# Side-chain replacements in a nanobody against a PemK/MazF toxin

The target is a type II toxin-antitoxin system toxin of the PemK/MazF family, from Mobiluncus mulieris. The binder is a 121-residue nanobody.

Target sequence: MTPTKGREQNGRRPVLVISAAQYHDIIDALAIVVPISTTDRGWPNHIRLTDLARSSWAMTEQPRTIAQQRLKARIGTATPEELAQVLSWVIDFISL

Starting nanobody: QVQLQESGGGLVQAGGSLRLSCAASGRTLSDYNMGWFRQAPGKEREFVAAILRIGGTTNYADSVKGRFTISRDNAKNTVYLQMNSLKPEDTAVYYCAAARRFRGRGSFDYWGQGTQVTVSS

Co-folded model of the target and the binder:
């Protein structure tokens, strides 16, 4: 499964899905996401994303789990490079 | 406890290249996320590039992406910033920074003294 940039329920919160297809096959009700902002705060861990209508950054310090049914609209697709970059930064926040 | 010293700054013509070095002492740089920041006169310090301690993944500010490359040489305990296609807007004092773990804002704990880069038109 290709990582998807989508909107959470209510249509106001773009997110990047970072959980892999295997995770969804095993835990089919959940997805792990990071929020997307259109504000460039200049933080080293905010990762520029493409394939979106507006300039956008993944906020890698804020991973969270949501119900898959709350993902309502696909608004783009992350490249493998973007996903790898986002994952590396998320892992840095949560590993020793 | 880590001490950082930048070098390699100077005057260069627009379109030119320069390589900055950041030598560390006191601790092994392989344990640290490393970054470069810059500050032009009258402006706030801004993020330029970072390289993660695990995996070596990098990130760049939009203004330098494609022109600048951060790298590290663990054998020399040194981080580099290769700056190509320099523009007058790149004129600033460049700072090396280190953090063992990023905080919520990706902030760095240790800073060098800075090296001046001046790009003439």
């Amino acid at each position: 499964m290709t990582p998807t940039k989508g909107r959470e329920q209510n249509g106001r919160r773009p997110v990047l899905v970072i959980s892999a297809a295997q995770y969804h096959d095993i835990i089919d009700a959940l997805a792990i996401v990071v929020p997307i902002s259109t504000t460039d705060r200049g933080w080293p861990n905010h990762i520029r994303l493409t394939d979106l209508a507006r300039s956008s950054w993944a906020m890698t310090e804020q991973p969270r789990t949501i119900a898959q049914q709350r993902l309502k609209a696909r608004i783009g697709t992350a490249t493998p490079e973007e996903l790898a970059q986002v994952l590396s930064w998320v892992i840095d926040f949560i590993s020793l | 406890q880590v001490q950082l010293q930048e070098s390699g700054g100077g005057l260069v013509q627009a379109g030119g290249s320069l390589r900055l070095s950041c030598a560390a002492s006191g601790r092994t740089l392989s344990d640290y996320n490393m970054g470069w920041f810059r500050q032009a006169p009258g402006k706030e310090r801004e993020f330029v590039a970072a390289i993660l301690r695990i995996g070596g993944t990098t990130n760049y500010a939009d203004s330098v992406k494609g022109r600048f490359t951060i790298s590290r040489d663990n054998a020399k305990n040194t981080v580099y910033l290769q700056m190509n296609s320099l523009k007058p807007e790149d004129t600033a004092v460049y700072y090396c920074a280190a953090a063992r773990r990023f905080r919520g804002r990706g902030s760095f704990d240790y800073w060098g003294q800075g090296t001046q880069v001046t790009v003439s038109s």

The site on the target combines a loop (R41 to N45), strand residues including H46, I47 and R48, a helix presenting Q85, S88, W89, D92 and F93, and the tail residues S95 and L96. Numbering runs sequentially along each chain, with no antibody scheme.

All structures and binding effects described here come from prediction rather than measurement. Each mutant is built from and compared with the parent, the best design so far, and every replacement is in the nanobody.

## N59L

With N59L, predicted binding is much weaker. In CDR2, N59 hydrogen-bonds to the backbone of target P44 and H46 and rests against I47. Leucine is similar in size but cannot make those bonds, which probably explains why the mutant has no reliable pose.

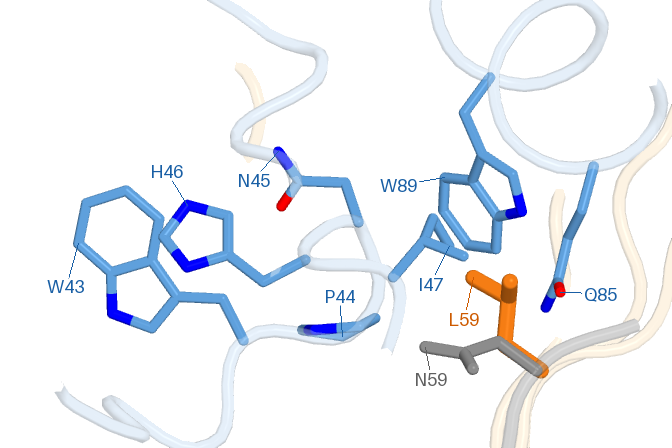
N59L overlaid on the parent's pose near target P44, H46 and I47, with the old side chain gray, the new one orange and target residues blue. Throughout, dashed lines are the polar contacts of just the one model drawn; only those that persist from model to model count as bonds in the text.

## N33D and R105Y

Together, N33D and R105Y make predicted binding much weaker. N33 in CDR1 hydrogen-bonds to target D92, and R105 in CDR3 lies against target W43. The mutant cannot be placed with confidence. Aspartate could repel D92, but this pair does not separate the two effects.

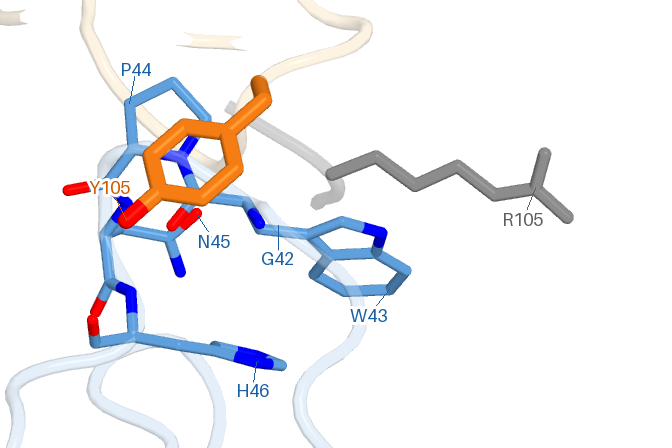
R105Y overlaid on the parent's pose, beside target W43 and P44.

## L52I and G106T

Predicted binding is weaker for L52I with G106T. L52 in CDR2 sits against target S88, W89 and D92, while G106 in CDR3 grazes target P44 and N45. Both new residues branch close to the backbone and might crowd their surroundings, but the pose is too uncertain to say.

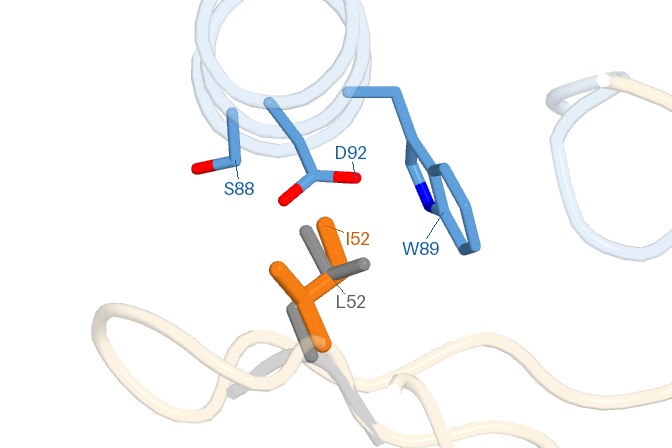
L52I with target S88, W89 and D92.

## L52R

L52R gives much weaker predicted binding. Leucine's contacts with target S88, W89 and D92 give way to an uncertain pose. Although arginine could in principle pair with D92, this spot seems to suit a compact nonpolar side chain better.

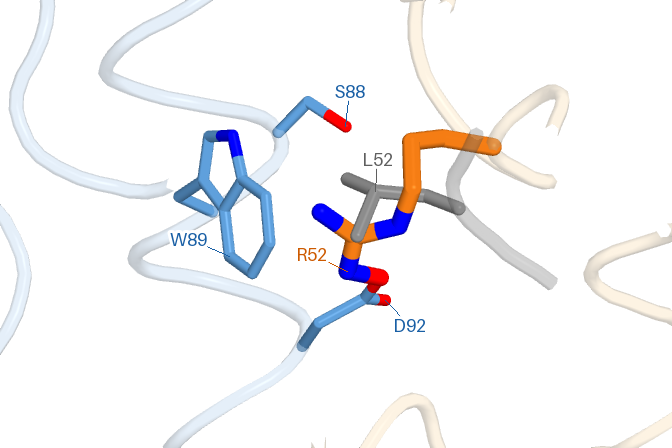
L52R with target S88, W89 and D92.

## R101I and F108A

The CDR3 pair R101I and F108A makes predicted binding stronger. R101 hydrogen-bonds to the backbone of target S95 and touches L96, whereas I101 lies against target F93, a natural nonpolar partner. A108 gives up the contact F108 has with target P44.

Elsewhere, binder F102 loses target W89 and F93, and binder R105 loses W43. These losses leave the gain hard to explain, and neither replacement can take the credit alone. This mutant becomes the parent.

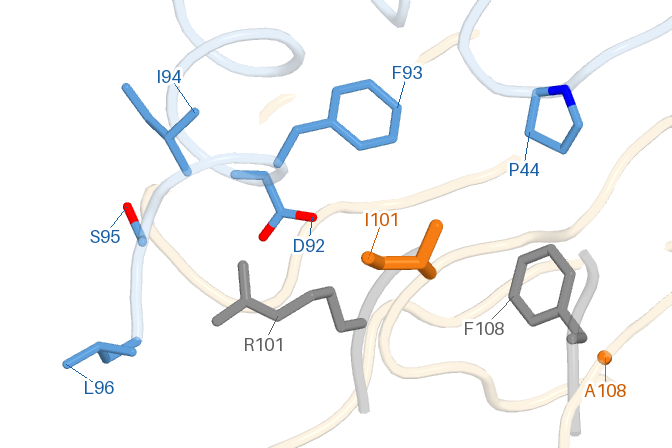
R101I and F108A with target P44, F93, S95 and L96.

## T57V

T57V leaves predicted binding about the same. Valine keeps this CDR2 position against target Q85 and S88 but lacks threonine's hydrogen bond to S88. Shape appears to matter more here than the hydroxyl. The parent retains T57.

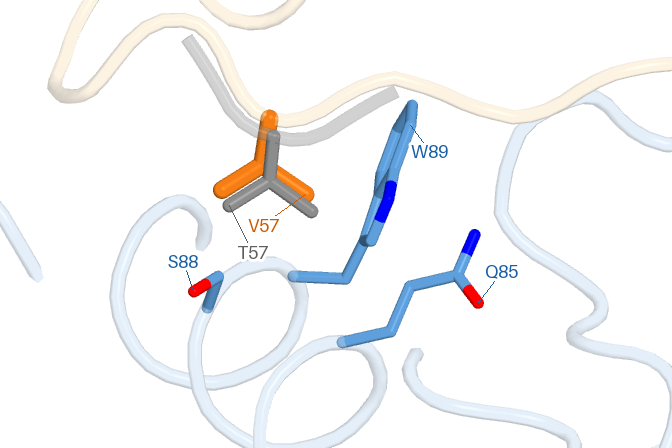
T57V with target Q85, S88 and W89.

## G104A

Predicted binding is essentially unchanged by G104A. In CDR3, G104 only brushes target W43 and P44, while alanine's methyl group settles against W43. The added contact brings no evident benefit, so glycine stays.

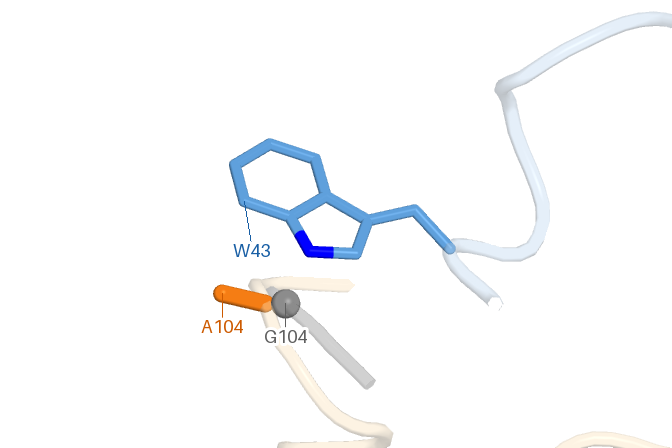
G104A beside target W43.

## F102V

F102V makes predicted binding much weaker. In the current parent, this CDR3 phenylalanine lies against target P44, and aromatic rings stack well on proline. Valine is nonpolar too, but probably too short to cover that surface, and no dependable pose emerges.

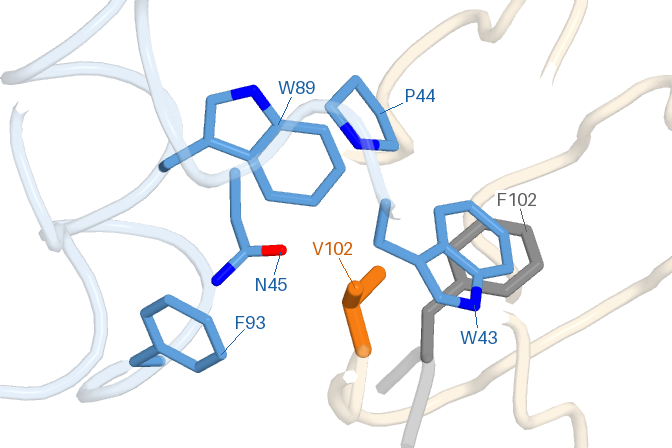
F102V with target W43, P44, W89 and F93.

## I54R

With I54R, predicted binding is stronger. I54 in CDR2 scarcely reaches target S95, whereas arginine hydrogen-bonds to the backbone of target L96. A long hydrogen-bond donor plausibly suits the polar groups of the target's tail. R54 joins I101 and A108 in the new parent.

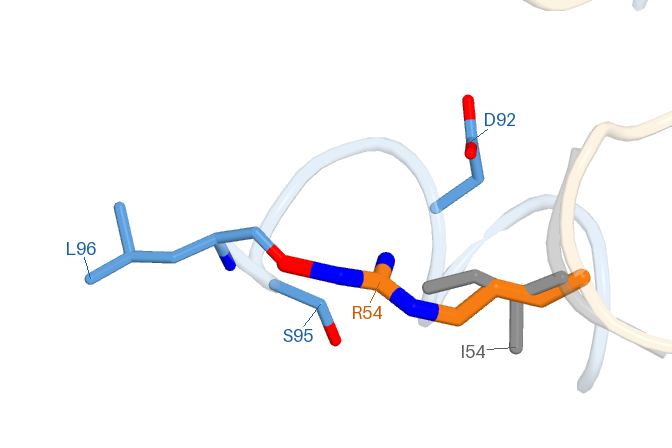
I54R with target D92, S95 and L96.

## R100I

R100I yields weaker predicted binding. Arginine and isoleucine at this CDR3 position both make only glancing contact with target D92, and binder R54 even gains a salt bridge to D92 in the mutant. The contacts do not explain the decline.

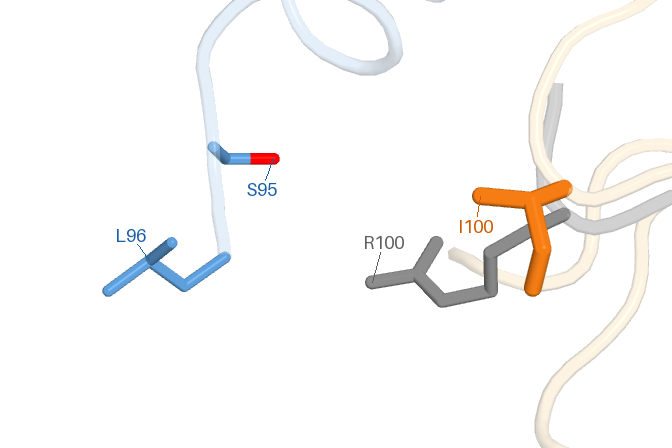
R100I with target S95 and L96.

## R53I and F102R

Predicted binding becomes much weaker when R53I accompanies F102R. R53 in CDR2 forms a salt bridge with target D92, which isoleucine cannot do, and F102R removes the ring from target P44. Either loss could underlie the unreliable pose, though F102V already suggests that the ring matters.

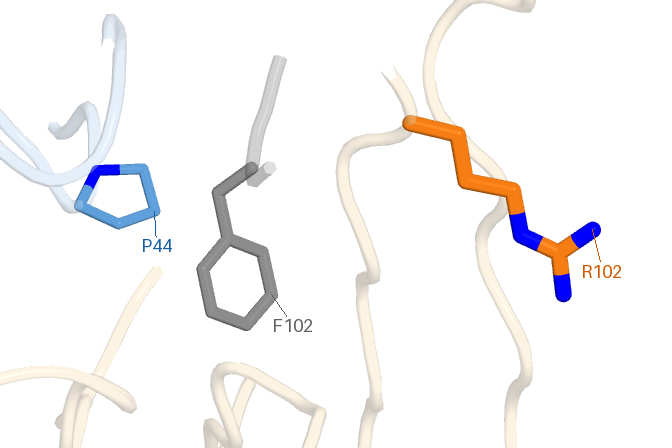
F102R overlaid on the parent's pose, beside target P44.

## N59L with R54, I101 and A108

In this parent, N59L again gives much weaker predicted binding. N59 still bonds to the backbone of target P44 and H46, and touches W89 as well as I47. Leucine again leaves the pose uncertain. The same result in two backgrounds supports a need for the amide's hydrogen bonds.

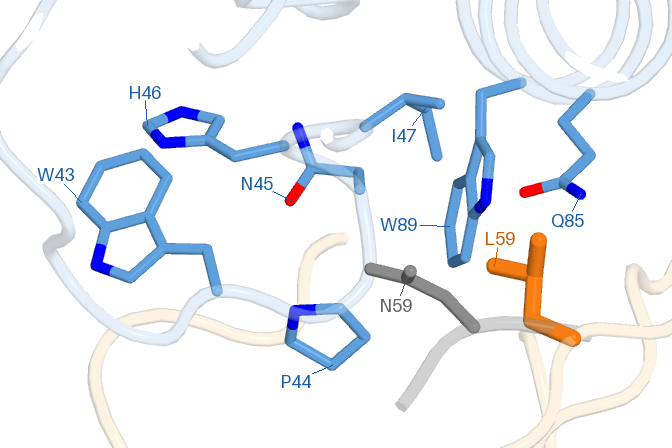
N59L with target P44, H46, I47 and W89.

## F102S and G104E

Combining F102S and G104E makes predicted binding much weaker, with no trustworthy pose. Serine removes the ring that covers target P44, while glutamate brings bulk and charge to where glycine skims W43 and P44. The effects cannot be separated, but they fit a preference for an aromatic residue at 102.

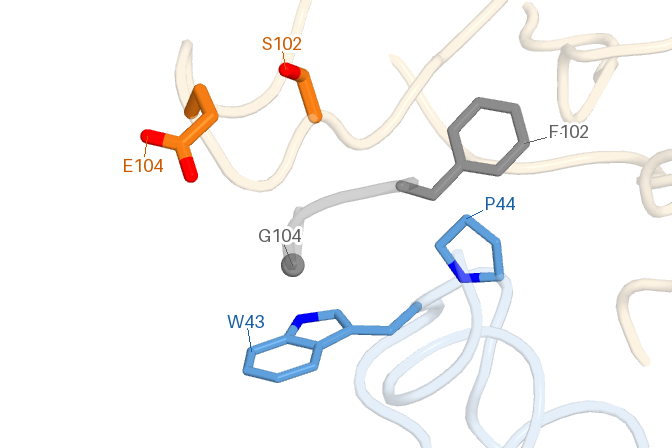
F102S and G104E overlaid on the parent's pose, near target W43 and P44.

## R103A

R103A makes predicted binding stronger. R103 in CDR3 has no lasting contact with the target, but alanine rests against target F93, and binder F102 regains target W89. Removing a long, charged side chain may let the loop sit closer to these aromatic residues. This mutant becomes the parent.

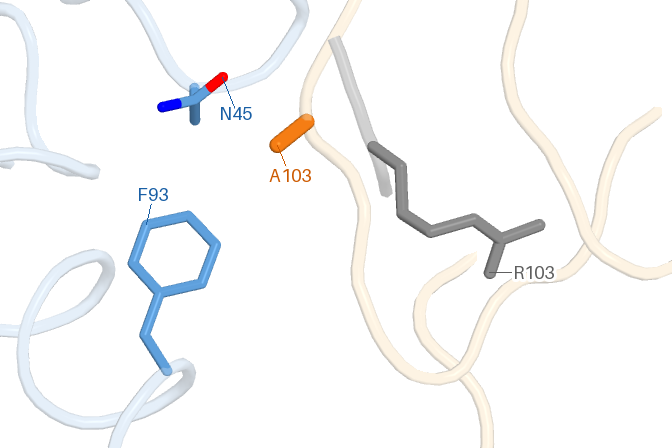
R103A with target N45 and F93.

## N33D

On its own, N33D gives weaker predicted binding. The hydrogen bond from N33 to target D92 is replaced by two neighboring negative charges, so repulsion is a likely cause. The decline is smaller than with N33D and R105Y together, though the parents differ.

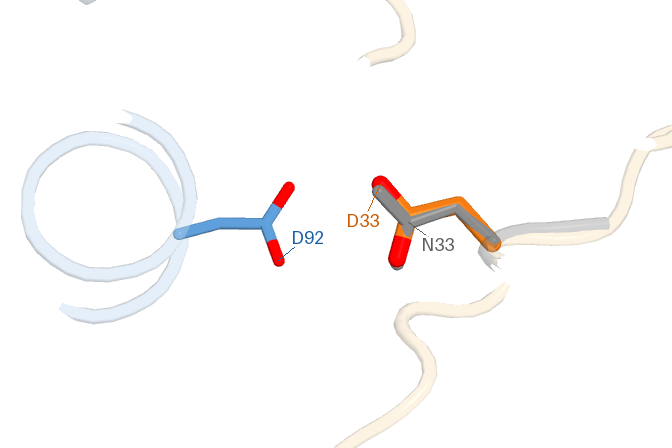
N33D beside target D92.

## I101R

Restoring arginine with I101R leaves predicted binding about level. Like isoleucine, it contacts target F93. It also lies against target D92, forms a salt bridge with it, and hydrogen-bonds to the backbone of D92 and S95. The cost of shedding water may offset these polar contacts. Isoleucine is evidently not essential in this background, but the parent keeps it.

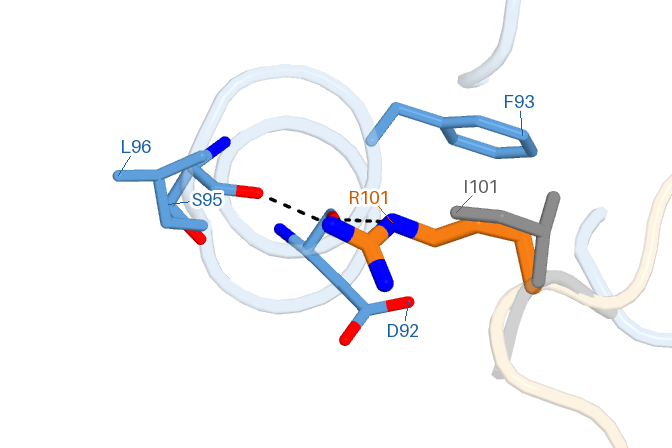
I101R with target D92, F93, S95 and L96.

## The resulting design

The best design carries I54R, R101I, R103A and F108A. Its predicted binding is much stronger than the starting nanobody's, and its interface is modelled with moderate confidence.

Final nanobody: QVQLQESGGGLVQAGGSLRLSCAASGRTLSDYNMGWFRQAPGKEREFVAAILRRGGTTNYADSVKGRFTISRDNAKNTVYLQMNSLKPEDTAVYYCAAARIFAGRGSADYWGQGTQVTVSS

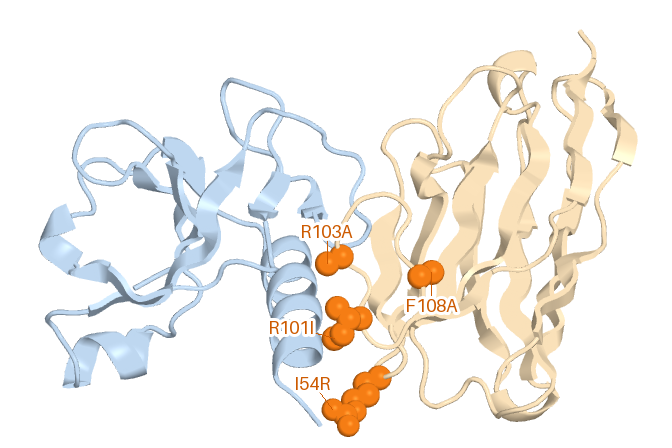
The whole final complex, with the target pale blue, the binder pale orange and side chains that differ from the start as orange spheres.

## What this target wants from a binder

At the target's loop and strand, the predictions favor asparagine at binder position 59, bonding to the backbone of P44 and H46, and phenylalanine at 102, covering P44 and W89. Framework F37 and F47 also meet P44, and binder D62 pairs with target R48, though none of these is varied.

Along the target's helix and tail, they favor leucine at 52 against S88, W89 and D92, a small alanine at 103 against F93, and arginine at 54 reaching S95 and L96. Target D92 is met by neutral N33 and positive R53, although R53 is never replaced alone. R100 is worth keeping for reasons the contacts do not reveal.

There is latitude for threonine or valine at 57, isoleucine or arginine at 101, and glycine or alanine at 104. The predictions argue against a negative charge at 33, arginine at 52, leucine at 59 and loss of the ring at 102.